# Substitutions in a minibinder against RsfS

The target is ribosomal silencing factor RsfS from Spirochaetota.

Target sequence: MILTGGIVKTEIHEQARGCAKALSDGKGLEISIIDLTELGSWTDFFVVAGATSITHMRGLLRNLEEHAHLQGIAALRRPQLQEDDEWCLVDYGDFVVHIMSQGARQFYDLESLWHEGQIERLAE

Starting binder: MKEEEKKLLKKKAITYIIIAKQMVQNDYTDPKRTIKRFKALLDHLKVLEVMLKKLAKENGDEELKKLAKEFKKAIKELEERAEELYEELEEEN

The two are predicted to dock like this:
């Protein structure tokens, strides 16, 4: 159990880090990974990134999807971004990626809301 | 502090409503896997709904009461989407 759970968590954690790196490569802002595994939540990790515009959000989404495709990580759904969207959620099952406008990123402050989780911030 | 805790709870509830609404969007590629994910989220949200209702009553907080109603609506939408996906699985058999 512990060994099996540890192996699965490590793989999922590295998948989340890979997605976070893909967002960083696309110049995503204030990128964080929130580890929810000790909270018994409905998913294991949040990956959070800010974007400067809807065009930037679309670019981040493309970078993320390309990375996930190359890694064999299947999304449960593909979001449809509208011109006024401020929050794009991509559900990979074991982790969820949030791409948010700067305003939404600042207002909702997901790290604060899930502060019980361990937070890993990517360097810029 | 009690007021700051209510503020965080309200924001967290709004965040979950947004998450649930995005998750009910169509075009899922794997209905069986998606139903499992919806079930986990629904179990989590139903516990939070009970907490929101209780706190709204105990504090006489009309904003929390309104949020609990919106939360219930989000849960219902997610349940309806899950039922649609479950029916898709049965039709494929």
């Amino acid at each position: 159990m512990i060994l099996t759970g540890g192996i699965v968590k490590t793989e999922i954690h590295e998948q989340a880090r890979g997605c976070a790196k893909a967002l960083s490569d696309g110049k995503g802002l204030e990128i964080s990974i929130i580890d929810l595994t000790e909270l018994g939540s409905w998913t294991d990790f949040f990956v959070v990134a800010g974007a400067t515009s809807i065009t930037h959000m679309r670019g981040l989404l493309r970078n993320l999807e390309e990375h996930a495709h190359l890694q064999g990580i299947a999304a449960l759904r593909r979001p449809q971004l509208q011109e006024d969207d401020e929050w794009c959620l991509v559900d990979y099952g074991d982790f969820v990626v949030h791409i948010m406008s700067q305003g939404a990123r600042q207002f909702y402050d997901l790290e604060s809301l899930w502060h019980e989780g361990q937070i890993e911030r990517l360097a810029e | 502090m009690k007021e700051e805790e209510k503020k965080l709870l309200k924001k967290k509830a709004i965040t979950y409503i947004i998450i649930a609404k995005q998750m009910v969007q169509n075009d899922y590629t794997d209905p069986k896997r998606t139903i499992k994910r919806f079930k986990a989220l629904l179990d989590h949200l139903k516990v939070l709904e009970v907490m929101l209702k209780k706190l709204a009553k105990e504090n006489g907080d009309e904003e929390l009461k309104k949020l609990a109603k919106e939360f219930k609506k989000a849960i219902k939408e997610l349940e309806e989407r899950a039922e649609e996906l479950y029916e898709e699985l049965e039709e494929e058999n």

All structures and binding outcomes here are computed predictions, not measurements.

## 1. Y16D/R37E

Problem: What happens when each of the binder's two helices gains an acid?

Solution: The design ranks worse than its parent, the starting binder. Tyr16 lies against target Trp42 and Trp114, whereas Asp16 only grazes Trp114. Glu37 pairs with target Arg77, but loses Arg37's hydrogen bonds to the target backbone and approaches the like-charged Asp91. Either substitution could be responsible.

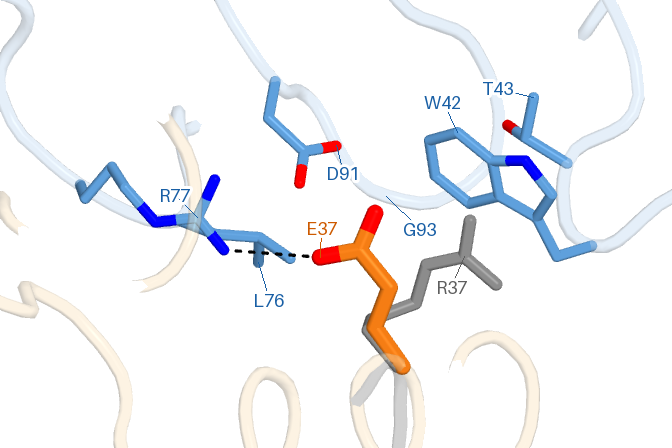
R37E (old side chain gray, new orange) near target Trp42, Arg77 and Asp91 (blue). In every panel, a dashed line is a polar contact in that particular model; only those that persist from model to model count as bonds in the text.

## 2. K12Y/Q22E

Problem: How do tyrosine and glutamate fare in helix 1?

Solution: They are predicted to impair binding greatly. Tyr12 loses the hydrogen bond to target Leu113's backbone, and the helix loses its packing against target Trp114. Glu22 trades hydrogen bonds to the target backbone for a salt bridge with Arg77, apparently too little compensation.

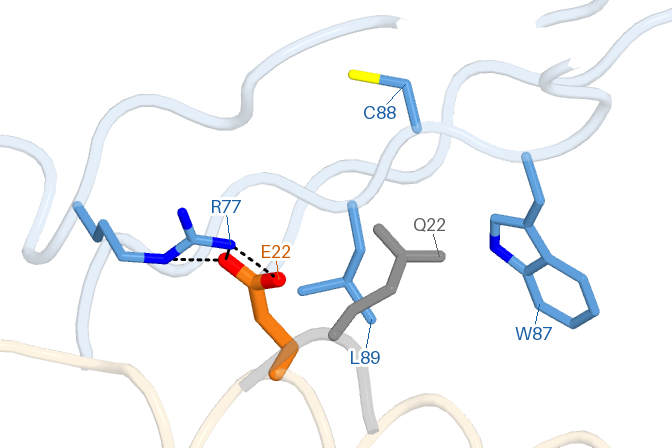
Q22E beside target Arg77, Trp87 and Leu89.

## 3. Y16M/R33K

Problem: What follows from methionine in helix 1 and lysine in helix 2?

Solution: A weaker binder is expected. Met16 still touches target Trp42 and Trp114. Lys33 keeps arginine's charge, but not its hydrogen bonds to the backbone of target Ala74 and Tyr92, and finds no lasting partner.

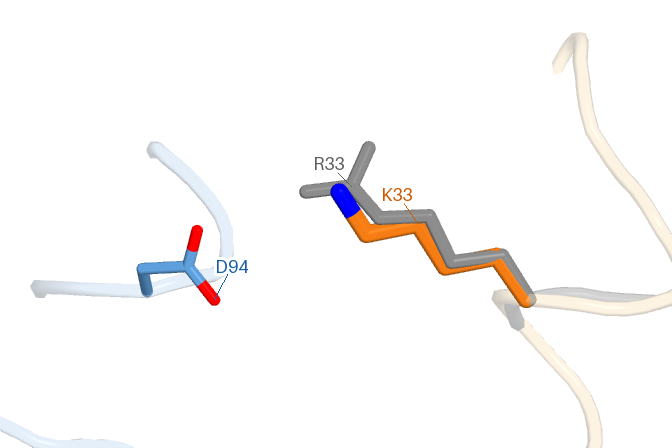
R33K near target Asp94, with the parent superimposed on the new pose.

## 4. M23F/R33H

Problem: Does adding a ring to each helix matter?

Solution: The pair is predicted to be neutral, and the parent stays. Phe23 keeps target Trp42 and also reaches Leu89 and Asp91. His33 still rests on target Leu76 but lacks arginine's hydrogen bonds. Gain and loss may cancel.

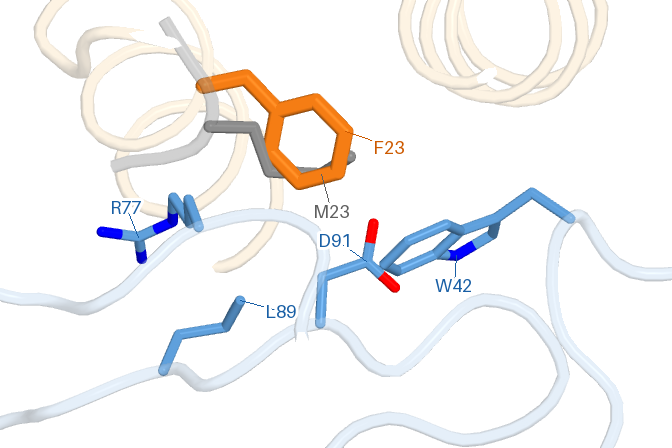
M23F beside target Trp42, Leu89 and Asp91.

## 5. I14E/I18F

Problem: What comes of replacing two helix 1 isoleucines?

Solution: The design ranks worse. Position 14 stays peripheral, while Phe18 keeps target Trp87 but loses Tyr108. Binder Gln22 also loses its hydrogen bonds to target Trp87 and Leu89, perhaps because the bulkier ring shifts the helix.

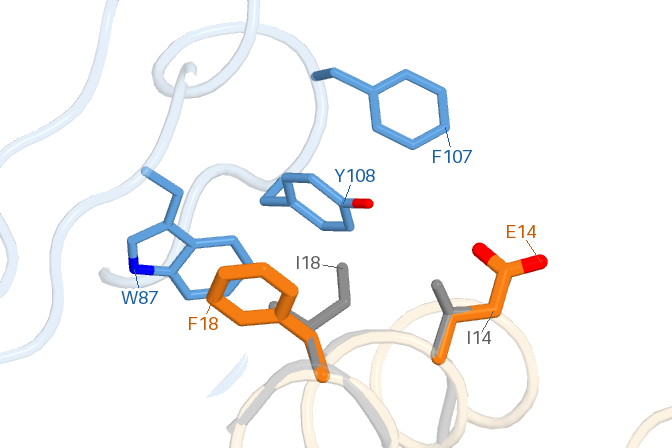
I14E/I18F near target Trp87, Phe107 and Tyr108.

## 6. Y16R/R33V

Problem: How does arginine in helix 1 combine with valine in helix 2?

Solution: The combination is predicted to be strongly deleterious. The binder cannot be placed reliably, so its new contacts are unknown. Removing both Tyr16's ring and Arg33's hydrogen-bond donors is a plausible cause.

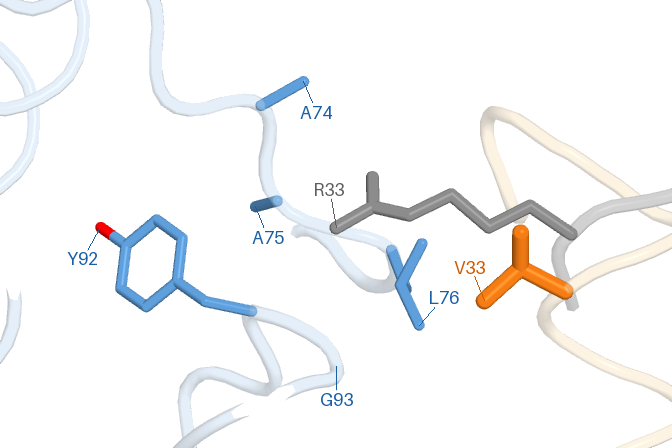
R33V with target Ala74, Leu76 and Tyr92.

## 7. K11R/Y16F

Problem: What do two conservative substitutions in helix 1 do?

Solution: The design ranks far worse. Position 11's hydrogen bonding moves from target Phe107 to Tyr108 and Ser112. Phe16 retains tyrosine's packing partners, though binder His44 leaves target Trp42. These modest changes do not explain so large a drop.

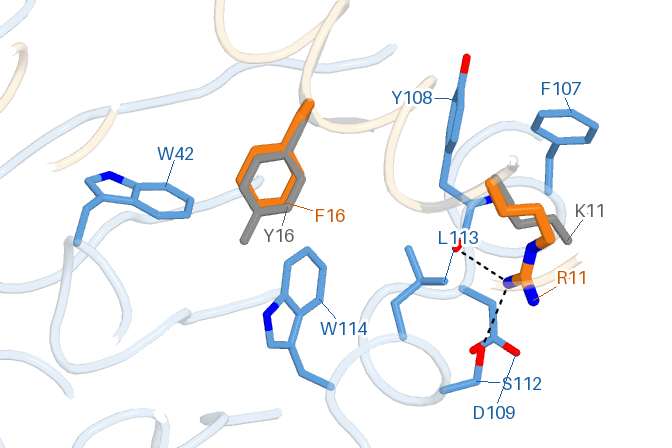
K11R/Y16F among target Trp42, Phe107, Tyr108, Ser112 and Trp114.

## 8. K11W/R37V

Problem: What if a basic residue in each helix becomes hydrophobic?

Solution: A much weaker binder is expected, and no dependable complex emerges. In the parent, Lys11 hydrogen-bonds to the backbone of target Phe107, and Arg37 to that of target Trp42 and Gly93. Rigid tryptophan and short valine probably cannot reproduce this.

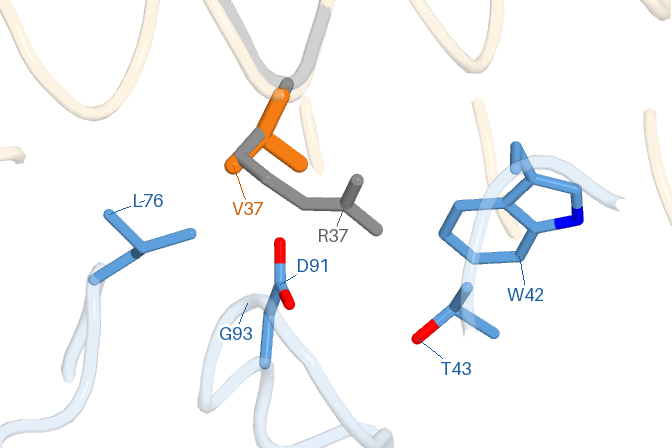
R37V, overlaid on the parent's pose, near target Trp42 and Gly93.

## 9. Y16V/Y28L

Problem: How do aliphatic residues compare with tyrosines in helix 1 and the loop?

Solution: They are predicted to impair binding. Val16 keeps target Trp114 but loses Trp42, and Leu28 gives up tyrosine's contacts with target Leu76 and Arg77. Reduced packing may contribute, as may binder Gln22's lost hydrogen bonds.

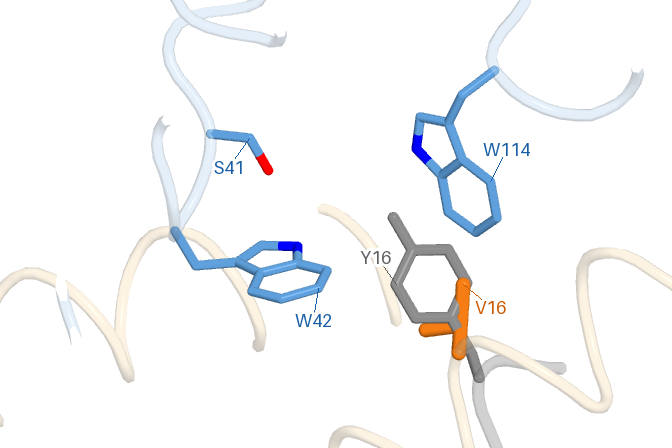
Y16V near target Trp42 and Trp114.

## 10. T15V/I18K

Problem: What if helix 1 loses a hydroxyl and gains a charge?

Solution: The design ranks better and becomes the parent. Val15 keeps target Trp87 and Trp114 and adds Tyr108 and Leu110, a hydrophobic patch that likely prefers a methyl to a hydroxyl. Lys18 preserves isoleucine's packing against target Trp87 and Tyr108. Neither substitution is tested alone.

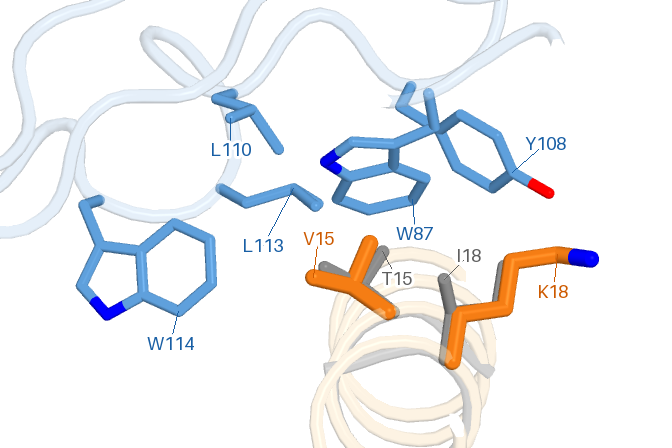
T15V/I18K among target Trp87, Tyr108, Leu110 and Trp114.

## 11. D27Y/R37F

Problem: How do aromatic residues fare in the loop and helix 2?

Solution: They are predicted to be highly deleterious, leaving the binding mode uncertain. Asp27 only brushes target Arg77, so the likelier cost is losing Arg37's hydrogen bonds and its salt bridge with target Asp91. Phenylalanine supplies neither.

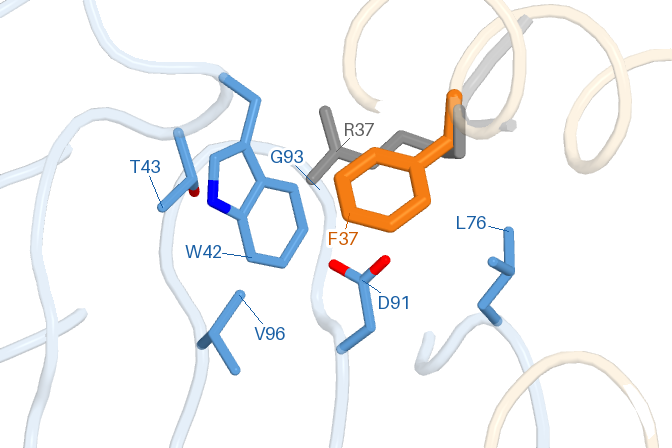
R37F, overlaid on the parent's pose, near target Trp42, Asp91 and Gly93.

## 12. N26S/R37E

Problem: What does glutamate in helix 2 do alongside a loop serine?

Solution: The ranking is about unchanged, and the parent stays. Glu37 hydrogen-bonds to target Trp42 and Ser26 to target Arg77, possibly offsetting repulsion from target Asp91. Arg37 therefore appears replaceable in some settings.

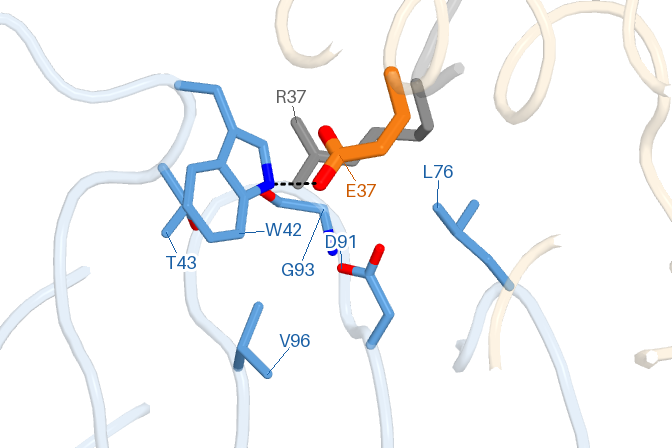
R37E beside target Trp42, Leu76 and Asp91.

## 13. K11R/Y28V

Problem: How does arginine in helix 1 pair with a loop valine?

Solution: The pair is predicted to be neutral and is not kept. Arg11 hydrogen-bonds to target Tyr108, Asp109 and Ser112 instead of Phe107. Val28 scarcely reaches target Leu76, but binder Thr29 gains hydrogen bonds to the nearby target backbone, which may compensate.

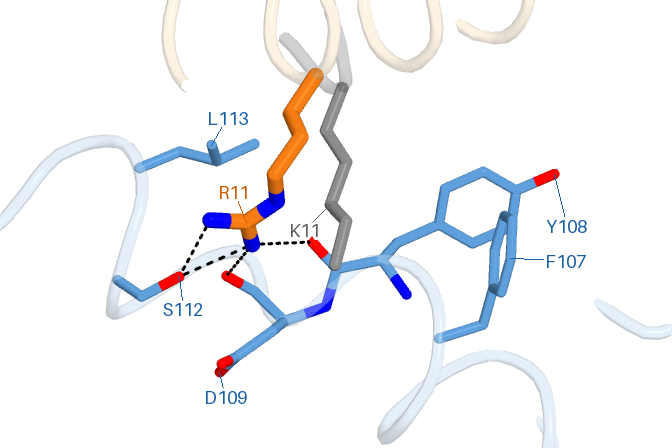
K11R near target Phe107, Tyr108, Asp109 and Ser112.

## 14. I19T/Q22N

Problem: What results from shortening two side chains in helix 1?

Solution: The change is predicted to improve binding, and this design becomes the parent. Thr19 keeps target Trp42 but loses Leu89 and His98. Asn22 rests on target Leu89 without glutamine's hydrogen bonds. Binder Lys18 now hydrogen-bonds to target Trp87's backbone and touches Leu89, so the smaller residues may let the helix settle differently.

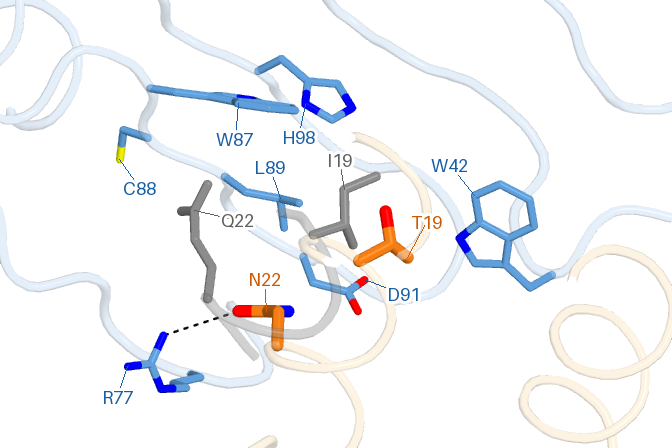
I19T/Q22N among target Trp42, Trp87, Leu89 and His98.

## 15. L8R/K11R

Problem: What do two arginines early in helix 1 change?

Solution: The design ranks about level with the parent, which stays. Arg8 leans on target Leu113 as leucine does, and Arg11 reproduces lysine's contacts, including the hydrogen bond to target Phe107's backbone.

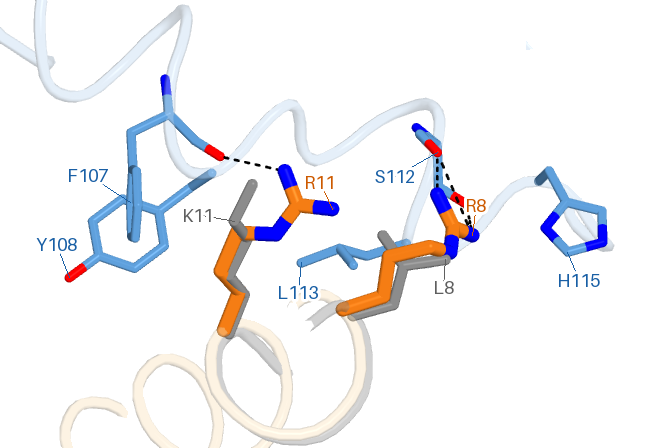
L8R/K11R near target Phe107, Tyr108 and Leu113.

## 16. K11F/V15D

Problem: How does helix 1 respond to phenylalanine and aspartate?

Solution: A far weaker binder is expected, with no trustworthy placement. Phe11 lacks lysine's hydrogen-bonding amine, and Asp15 would presumably bury a charge among target Trp87, Leu110 and Trp114.

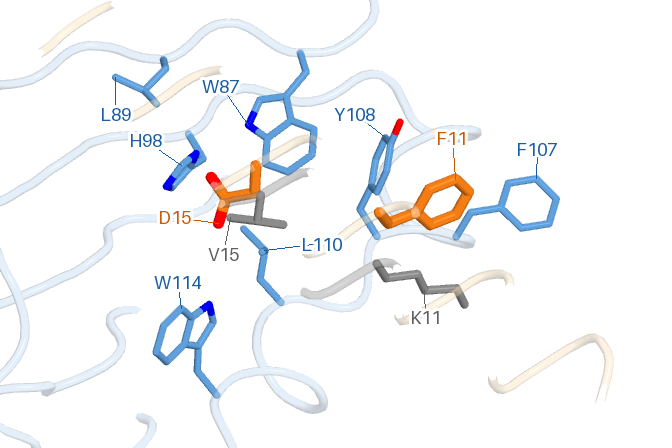
K11F/V15D with target Trp87, Phe107, Leu110 and Trp114.

## What RsfS wants from a binder

Design 14, carrying T15V/I18K/I19T/Q22N, is the best overall. It ranks far better than the start, and its interface is confidently predicted.

Final binder: MKEEEKKLLKKKAIVYIKTAKNMVQNDYTDPKRTIKRFKALLDHLKVLEVMLKKLAKENGDEELKKLAKEFKKAIKELEERAEELYEELEEEN

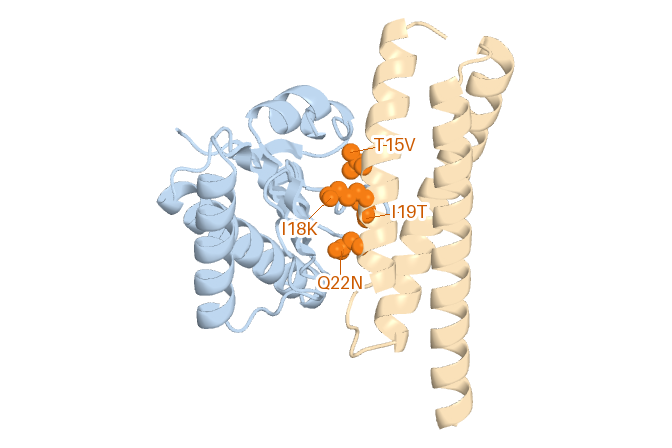
The final complex, with the target pale blue, the binder pale orange and substituted side chains as orange spheres.

Because substitutions come in pairs, individual preferences are inferences. Along binder helix 1, the predictions favor small, hydrophobic Val15 against target Trp87, Leu110 and Trp114, together with Lys18, which both packs and hydrogen-bonds. They favor Tyr16 across target Trp42 and Trp114, as every design replacing it ranks worse. Compact, polar Thr19 and Asn22 suit target Trp42 and Leu89, respectively.

The predictions also favor long hydrogen-bond donors that reach the target backbone: binder Lys11 and Lys12, and Arg37 on helix 2. Arginine at 11 and glutamate at 37 are tolerated only in some combinations. The designs argue against aromatic residues at 11 or 12, hydrophobic residues at 37, and an acid at 15.